Substitutions in a nanobody against a molybdopterin synthase sulfur carrier subunit

Our target was the molybdopterin synthase sulfur carrier subunit from the TACK group: MPKLAKVKVVFPSVIANVTAGEREIEVSASTLREVIDRLVAKYGDAIRDRIFDSSGNLRKLLNFYVNGKNVSFLKQLETQLKDGDKILILPTVSGG

The starting nanobody, numbered sequentially along its chain, was this: EVQLVESGGGLVQAGGSLRLSCAASGFISNVLGDGWYRQAPGKQRVVVASIYRGGRTYYANSVKGRFTISRDNAKNTVYLQMNSLKPEDTAVYYCARLFQEGTYLDISWGQGTQVTVSS

Modelled complex:
Amino acid sequence: MPKLAKVKVVFPSVIANVTAGEREIEVSASTLREVIDRLVAKYGDAIRDRIFDSSGNLRKLLNFYVNGKNVSFLKQLETQLKDGDKILILPTVSGG
Amino acid sequence: EVQLVESGGGLVQAGGSLRLSCAASGFISNVLGDGWYRQAPGKQRVVVASIYRGGRTYYANSVKGRFTISRDNAKNTVYLQMNSLKPEDTAVYYCARLFQEGTYLDISWGQGTQVTVSS
Repeated sequence: MPKLAKVKVVFPSVIANVTAGEREIEVSASTLREVIDRLVAKYGDAIRDRIFDSSGNLRKLLNFYVNGKNVSFLKQLETQLKDGDKILILPTVSGG
Repeated sequence: EVQLVESGGGLVQAGGSLRLSCAASGFISNVLGDGWYRQAPGKQRVVVASIYRGGRTYYANSVKGRFTISRDNAKNTVYLQMNSLKPEDTAVYYCARLFQEGTYLDISWGQGTQVTVSS
């Protein structure tokens, strides 16, 4: 069995309309991809559409940080997680 | 506590079909959905298909049009119909049940079933 990690996900206020106003949630997952899968299961396609473009790539409008490091410097969706990790989702001010 | 048991895996020639089944037993509240994930040797586990509460589905691009997820709530069973199989579909397939407990989103996994697609 793949090892699961208990992690905290912190949402930015700009997506409050798709998280029902929840600012954070705890998730059991092994990778960032699995975390997003859990979020889609709870919040529906609205959060998927905020996270992914039509091609299935991460949108540039949001940045994902694992313990303060942007996943662009890690393995993106395949970034491995460990117990106690904190995932911070922050908006990008521009599309770049 | 829920227990998930996969069946239907095996060896199949490219172009063939398999149907995976996942029988759930036991109890867990606030089920958000079920899914099939796969893990190829040396690779990370990835979602293949999901079916959420309410019936919405998701498919990874690599399987869209070839795989179909379905759920029989009366039998507490989730299925994955896999058609037009390719060697790159070779992996251990895990079923999963997604649920919420308080503010915690969790998942229960089955033990996995091997699917091997020969060319």

All the structures and binding effects described here came from computer prediction, and none from measurement at the bench.

1. We begin with Y58F, in the nanobody's second complementarity-determining region (CDR2), where Tyr58 lay against the target's Arg48. Predicted binding was essentially unchanged, so the starting design remained the parent, the best design so far and the basis for the next mutant. Phe58 still met Arg48, although the nanobody's Trp109 lost contact with target Met1. The ring apparently sufficed here without its hydroxyl.

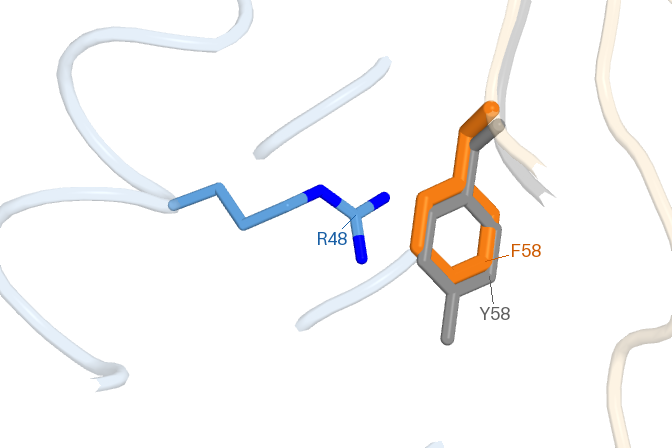
Y58F beside target Arg48, with the old side chain in gray, the new one in orange and the target in blue. In every panel, a dashed line is a polar contact in that particular model; the text counts only contacts that most of the models share.

2. In CDR1, L32I replaced a leucine that rested on Ala41 and Lys42, in a helix of the target. This mutant came out far behind the parent in the prediction. No reliable bound arrangement emerged, leaving no new contacts to inspect. Since isoleucine matches leucine in size but branches closer to the backbone, side-chain shape may have been the issue.

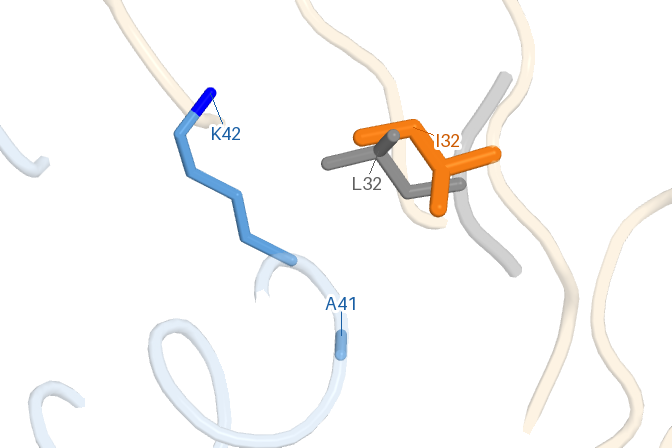
The L32I substitution with target Ala41 and Lys42.

3. L32V put a smaller hydrophobic residue in place of that same leucine, next to target Ala41 and Lys42. Predicted affinity decreased sharply. Again the nanobody could not be placed with confidence. Valine shares isoleucine's early branch and is shorter than leucine, so it perhaps could not reach the helix in the same way.

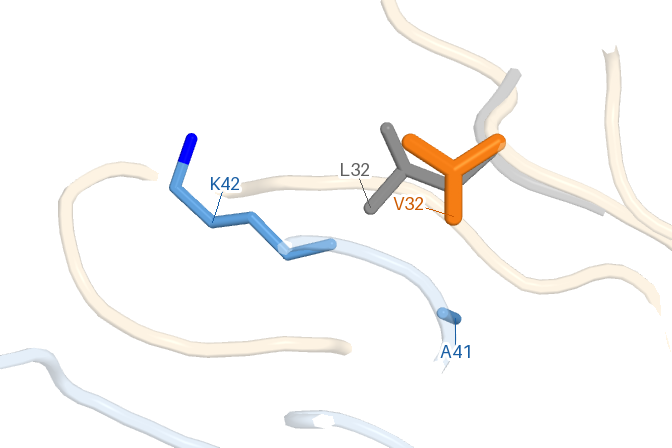
L32V superimposed on the parent's pose, near target Ala41 and Lys42.

4. L105F takes us to CDR3. Leu105 nestled among the target's strand residues Ile25 and Val27 and helix residues Arg38, Leu39 and Lys42, while its backbone hydrogen-bonded to those of Glu26 and Ser28. The substitution was predicted to impair binding severely. The complex was too uncertain to interpret, but a rigid aromatic ring plausibly needed more room than this pocket between strand and helix offered.

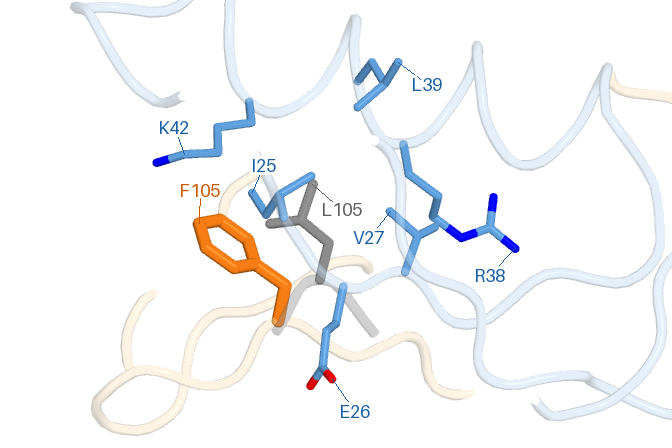
L105F overlaid on the parent's pose, with target Ile25, Glu26, Val27, Arg38, Leu39 and Lys42.

5. Nearby in CDR3, I107A shortened an isoleucine that leaned on the target's Arg38. The mutant outperformed the parent in silico and took its place, so Ala107 was carried forward. The alanine only grazed Arg38, and reduced contact does not by itself explain a gain. One possibility is that removing bulk let the arginine or the nanobody's loop settle more comfortably.

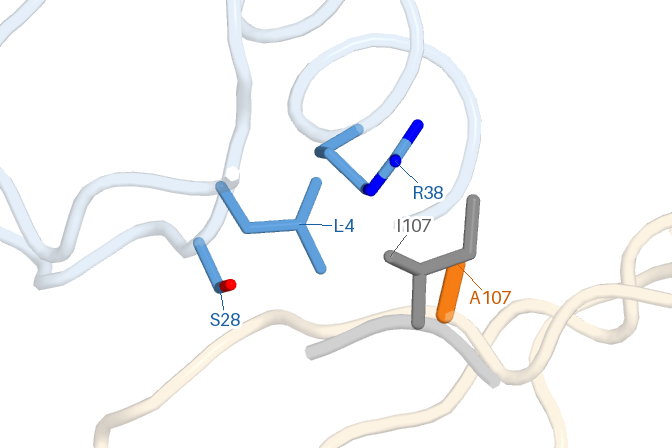
I107A and the target residues Leu4, Ser28 and Arg38.

6. On this new parent, L105V shortened the leucine lodged among target Ile25, Val27, Arg38, Leu39 and Lys42. Predicted binding was weaker, and leucine stayed. Val105 preserved the backbone hydrogen bonds to Glu26 and Ser28 and still touched Val27, Arg38 and Lys42, but no longer reached Ile25 or Leu39. The nanobody's Tyr37 gained a hydrogen bond to target Arg38, which apparently did not make up for an underfilled pocket.

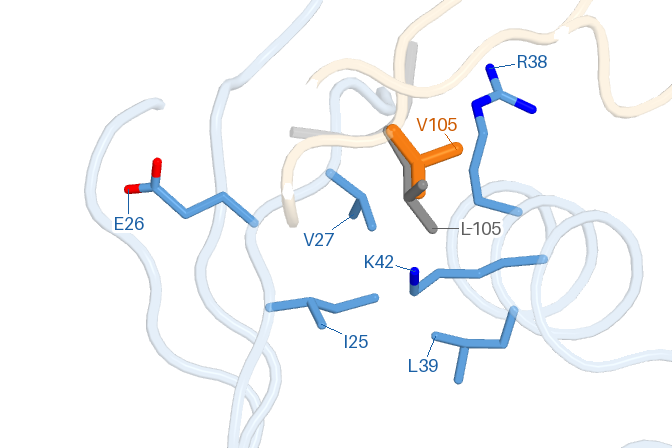
L105V among target Ile25, Glu26, Val27, Arg38, Leu39 and Lys42.

7. L105M exchanged the same leucine, between the target's Ile25 and Val27 and its helix, for an unbranched side chain. The prediction put this mutant far behind the parent. It yielded no trustworthy binding geometry, so we can only infer a reason. Methionine is hydrophobic and similar in volume, but its longer, more flexible chain may have been a poor replacement for leucine's forked tip.

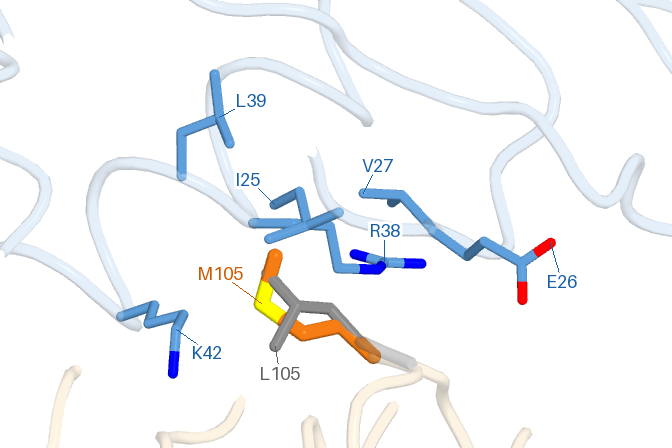
L105M shown with target Ile25, Glu26, Val27, Arg38, Leu39 and Lys42.

8. Back in CDR1, L32F introduced an aromatic ring where leucine touched target Ala41 and Lys42. A large decrease in predicted affinity followed. As with isoleucine and valine, the nanobody's position on the target was left unresolved. Larger, smaller and equal-sized hydrophobic residues had now all fallen short, suggesting that this spot depended on leucine's particular shape.

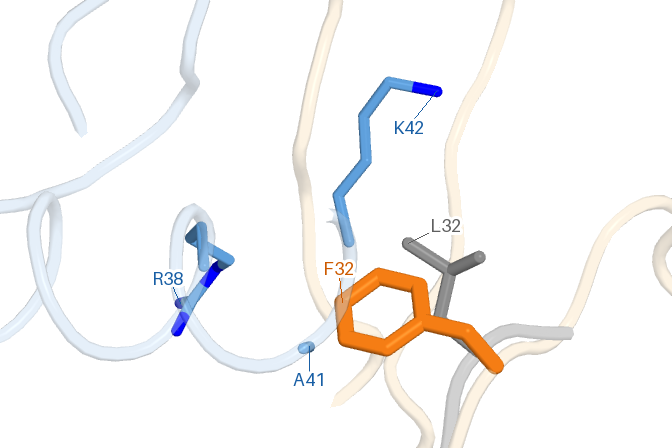
L32F placed on the parent's pose, beside target Arg38, Ala41 and Lys42.

9. L105I moved the branch point of the side chain that contacted target Ile25, Val27, Arg38, Leu39 and Lys42. In silico, the mutant underperformed by a wide margin. Ile105 retained the backbone pairing and all those neighbors except Leu39. Elsewhere, the nanobody's Tyr52 and Tyr58 lost hold of target Arg48, and its Leu98 left target Ala41, while its Tyr37 gained contacts with target Glu34 and Arg38, and its Gln44 with target Gln80. The altered branching may have shifted how the whole nanobody sat.

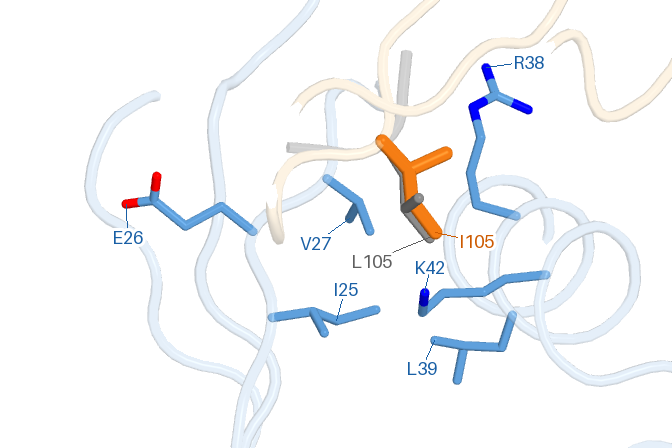
L105I amid target Ile25, Glu26, Val27, Arg38, Leu39 and Lys42.

10. Near the start of CDR3, L98D placed a negative charge where leucine lay against target Arg38 and Ala41. Predicted affinity increased, and this mutant, carrying both Asp98 and Ala107, became the parent. Asp98 kept those contacts and added a salt bridge to Arg38. The nanobody's Tyr37 also gained a hydrogen bond to that arginine and Ala107 settled against it, though its Tyr104 lost contact with target Val27. Giving the positively charged arginine a complementary partner was the likely benefit.

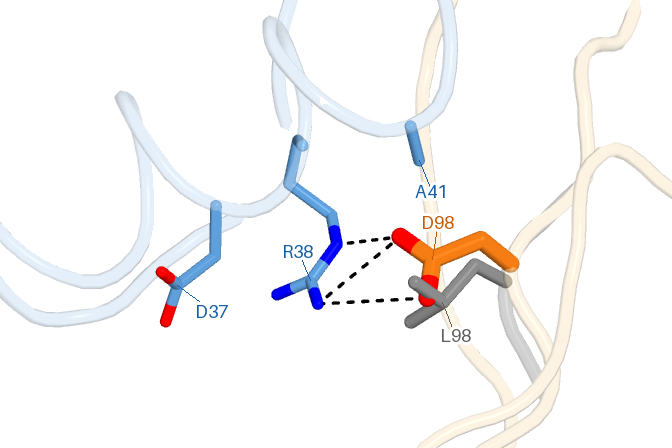
L98D next to target Asp37, Arg38 and Ala41.

11. L105V was then made with Asp98 present, again replacing the leucine that spanned the target's pocket from Ile25 and Val27 to Leu39. Predicted binding was much weaker than the parent's. Val105 held the backbone hydrogen bonds to Glu26 and Ser28, but its side chain now met only Arg38 and Lys42. Losing Val27 as well as Ile25 and Leu39 might explain why the penalty was larger this time.

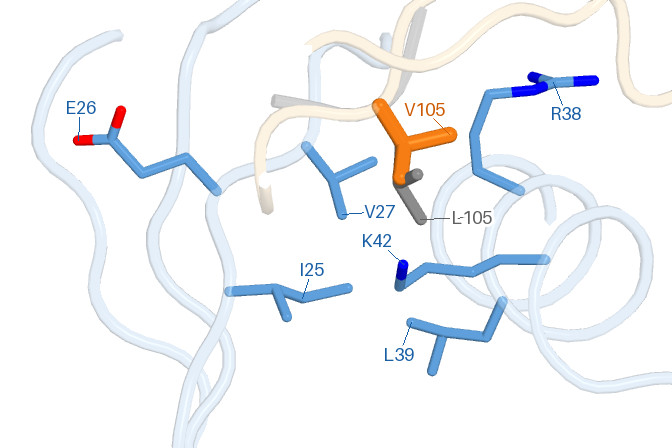
L105V in the Asp98 background, with target Ile25, Glu26, Val27, Arg38, Leu39 and Lys42.

12. Turning to CDR2, Y52W enlarged a tyrosine that covered target Val40 and Ala41 and hydrogen-bonded to Arg48. This substitution was predicted to impair binding and was not kept. Trp52 still lay over Val40 and Ala41, but its hydrogen bond went to the backbone of Val40 instead. The tyrosine's link to Arg48 seems to have been worth more, or the larger ring may have fitted less easily.

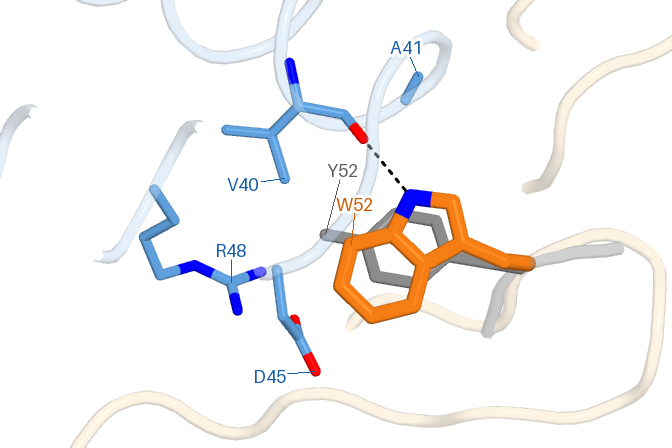
Y52W with target Val40, Ala41, Asp45 and Arg48.

13. Q100R changed a CDR3 glutamine that both rested against the target's Lys42 and hydrogen-bonded to it. Relative to the parent, predicted affinity decreased greatly. Arg100 formed a salt bridge with target Glu22, but brought its positive charge close to Lys42. The nanobody's Thr103 also traded its backbone pairing with target Glu26 for a different hydrogen bond to that residue. Repulsion and the disturbed pairing probably outweighed the new salt bridge.

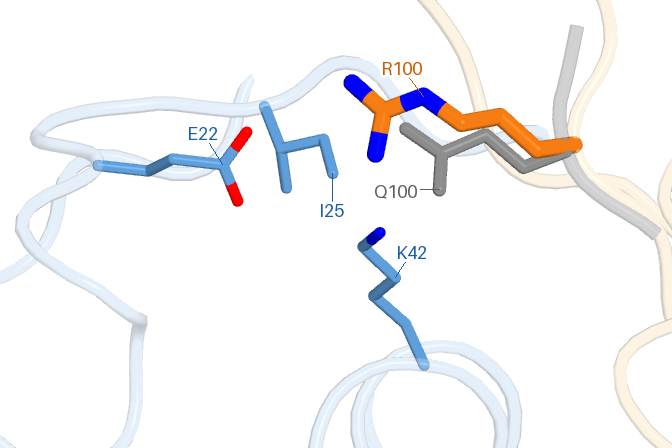
Q100R and target Glu22, Ile25 and Lys42.

14. L32R put a long, charged side chain in place of the CDR1 leucine adjoining target Ala41 and Lys42. The mutant heavily underperformed the parent in silico. No dependable picture of the complex resulted. Repulsion from Lys42 could have contributed, but the uncharged replacements had also fared very poorly, so the loss of leucine's fit was the simpler explanation.

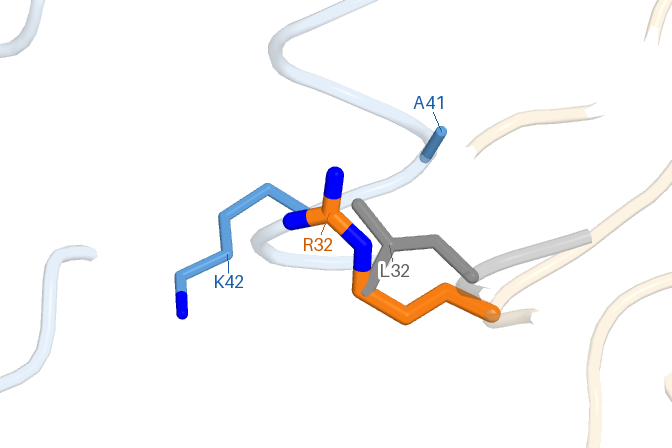
L32R mapped onto the parent's pose, alongside target Ala41 and Lys42.

15. In CDR2, R56Y substituted tyrosine for an arginine that formed a salt bridge with the target's Asp45. This one came out behind in the prediction, and arginine stayed. Tyr56 made no persistent contact with the target. A neutral ring, even with a hydroxyl, presumably could not replace the attraction between opposite charges.

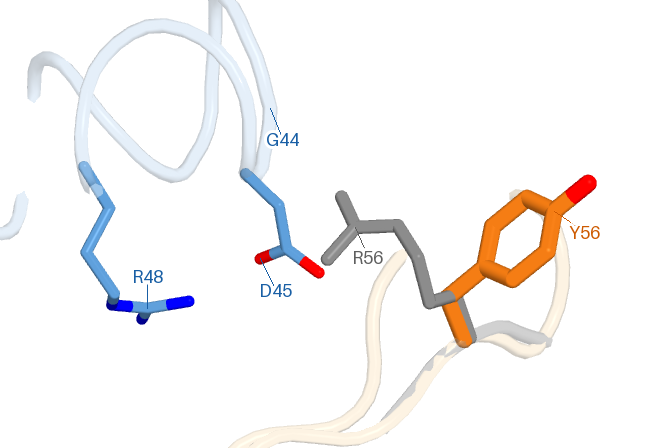
R56Y near target Gly44, Asp45 and Arg48.

16. R56L swapped the same arginine, the partner of target Asp45, for an aliphatic residue. Binding was predicted to be weaker than for the parent. Like tyrosine, Leu56 found no lasting partner on the target. That two such different neutral residues behaved alike pointed to the missing salt bridge as the likely cause.

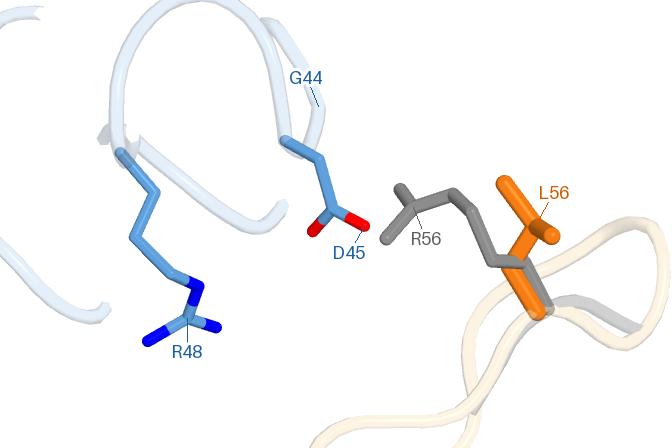
R56L beside target Gly44, Asp45 and Arg48.

The best design overall was therefore mutant 10, which combined I107A and L98D. It came out far ahead of the starting nanobody in the prediction, although its interface was modelled with only moderate confidence.

Its sequence was: EVQLVESGGGLVQAGGSLRLSCAASGFISNVLGDGWYRQAPGKQRVVVASIYRGGRTYYANSVKGRFTISRDNAKNTVYLQMNSLKPEDTAVYYCARDFQEGTYLDASWGQGTQVTVSS

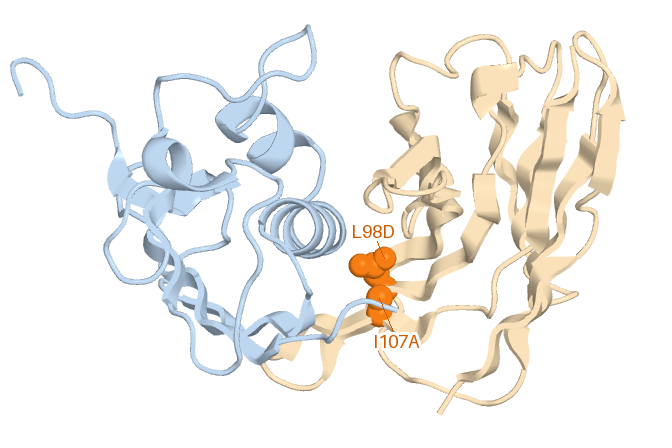
The whole final complex, with the target in pale blue, the nanobody in pale orange and the side chains changed by L98D and I107A as orange spheres.

So what did this target want from a binder? The predictions favored leucine at nanobody positions 32 and 105 over every replacement tried. Leu32 lay against the target's helix at Ala41 and Lys42. Leu105 filled the pocket between strand and helix, reaching Leu39, while the CDR3 backbone at Thr103 and Leu105 paired with the target's strand at Glu26 and Ser28.

Around those anchors, the predictions favored side chains that complemented the target's charges: aspartate at 98 for target Arg38, arginine at 56 for target Asp45, and a neutral, hydrogen-bonding glutamine at 100 for target Lys42. They preferred tyrosine to tryptophan at 52, accepted tyrosine or phenylalanine at 58, and preferred a small alanine to isoleucine at 107. They argued against placing a positive charge beside target Lys42, giving up the salt bridge to target Asp45, or treating other hydrophobic residues as interchangeable with either anchoring leucine.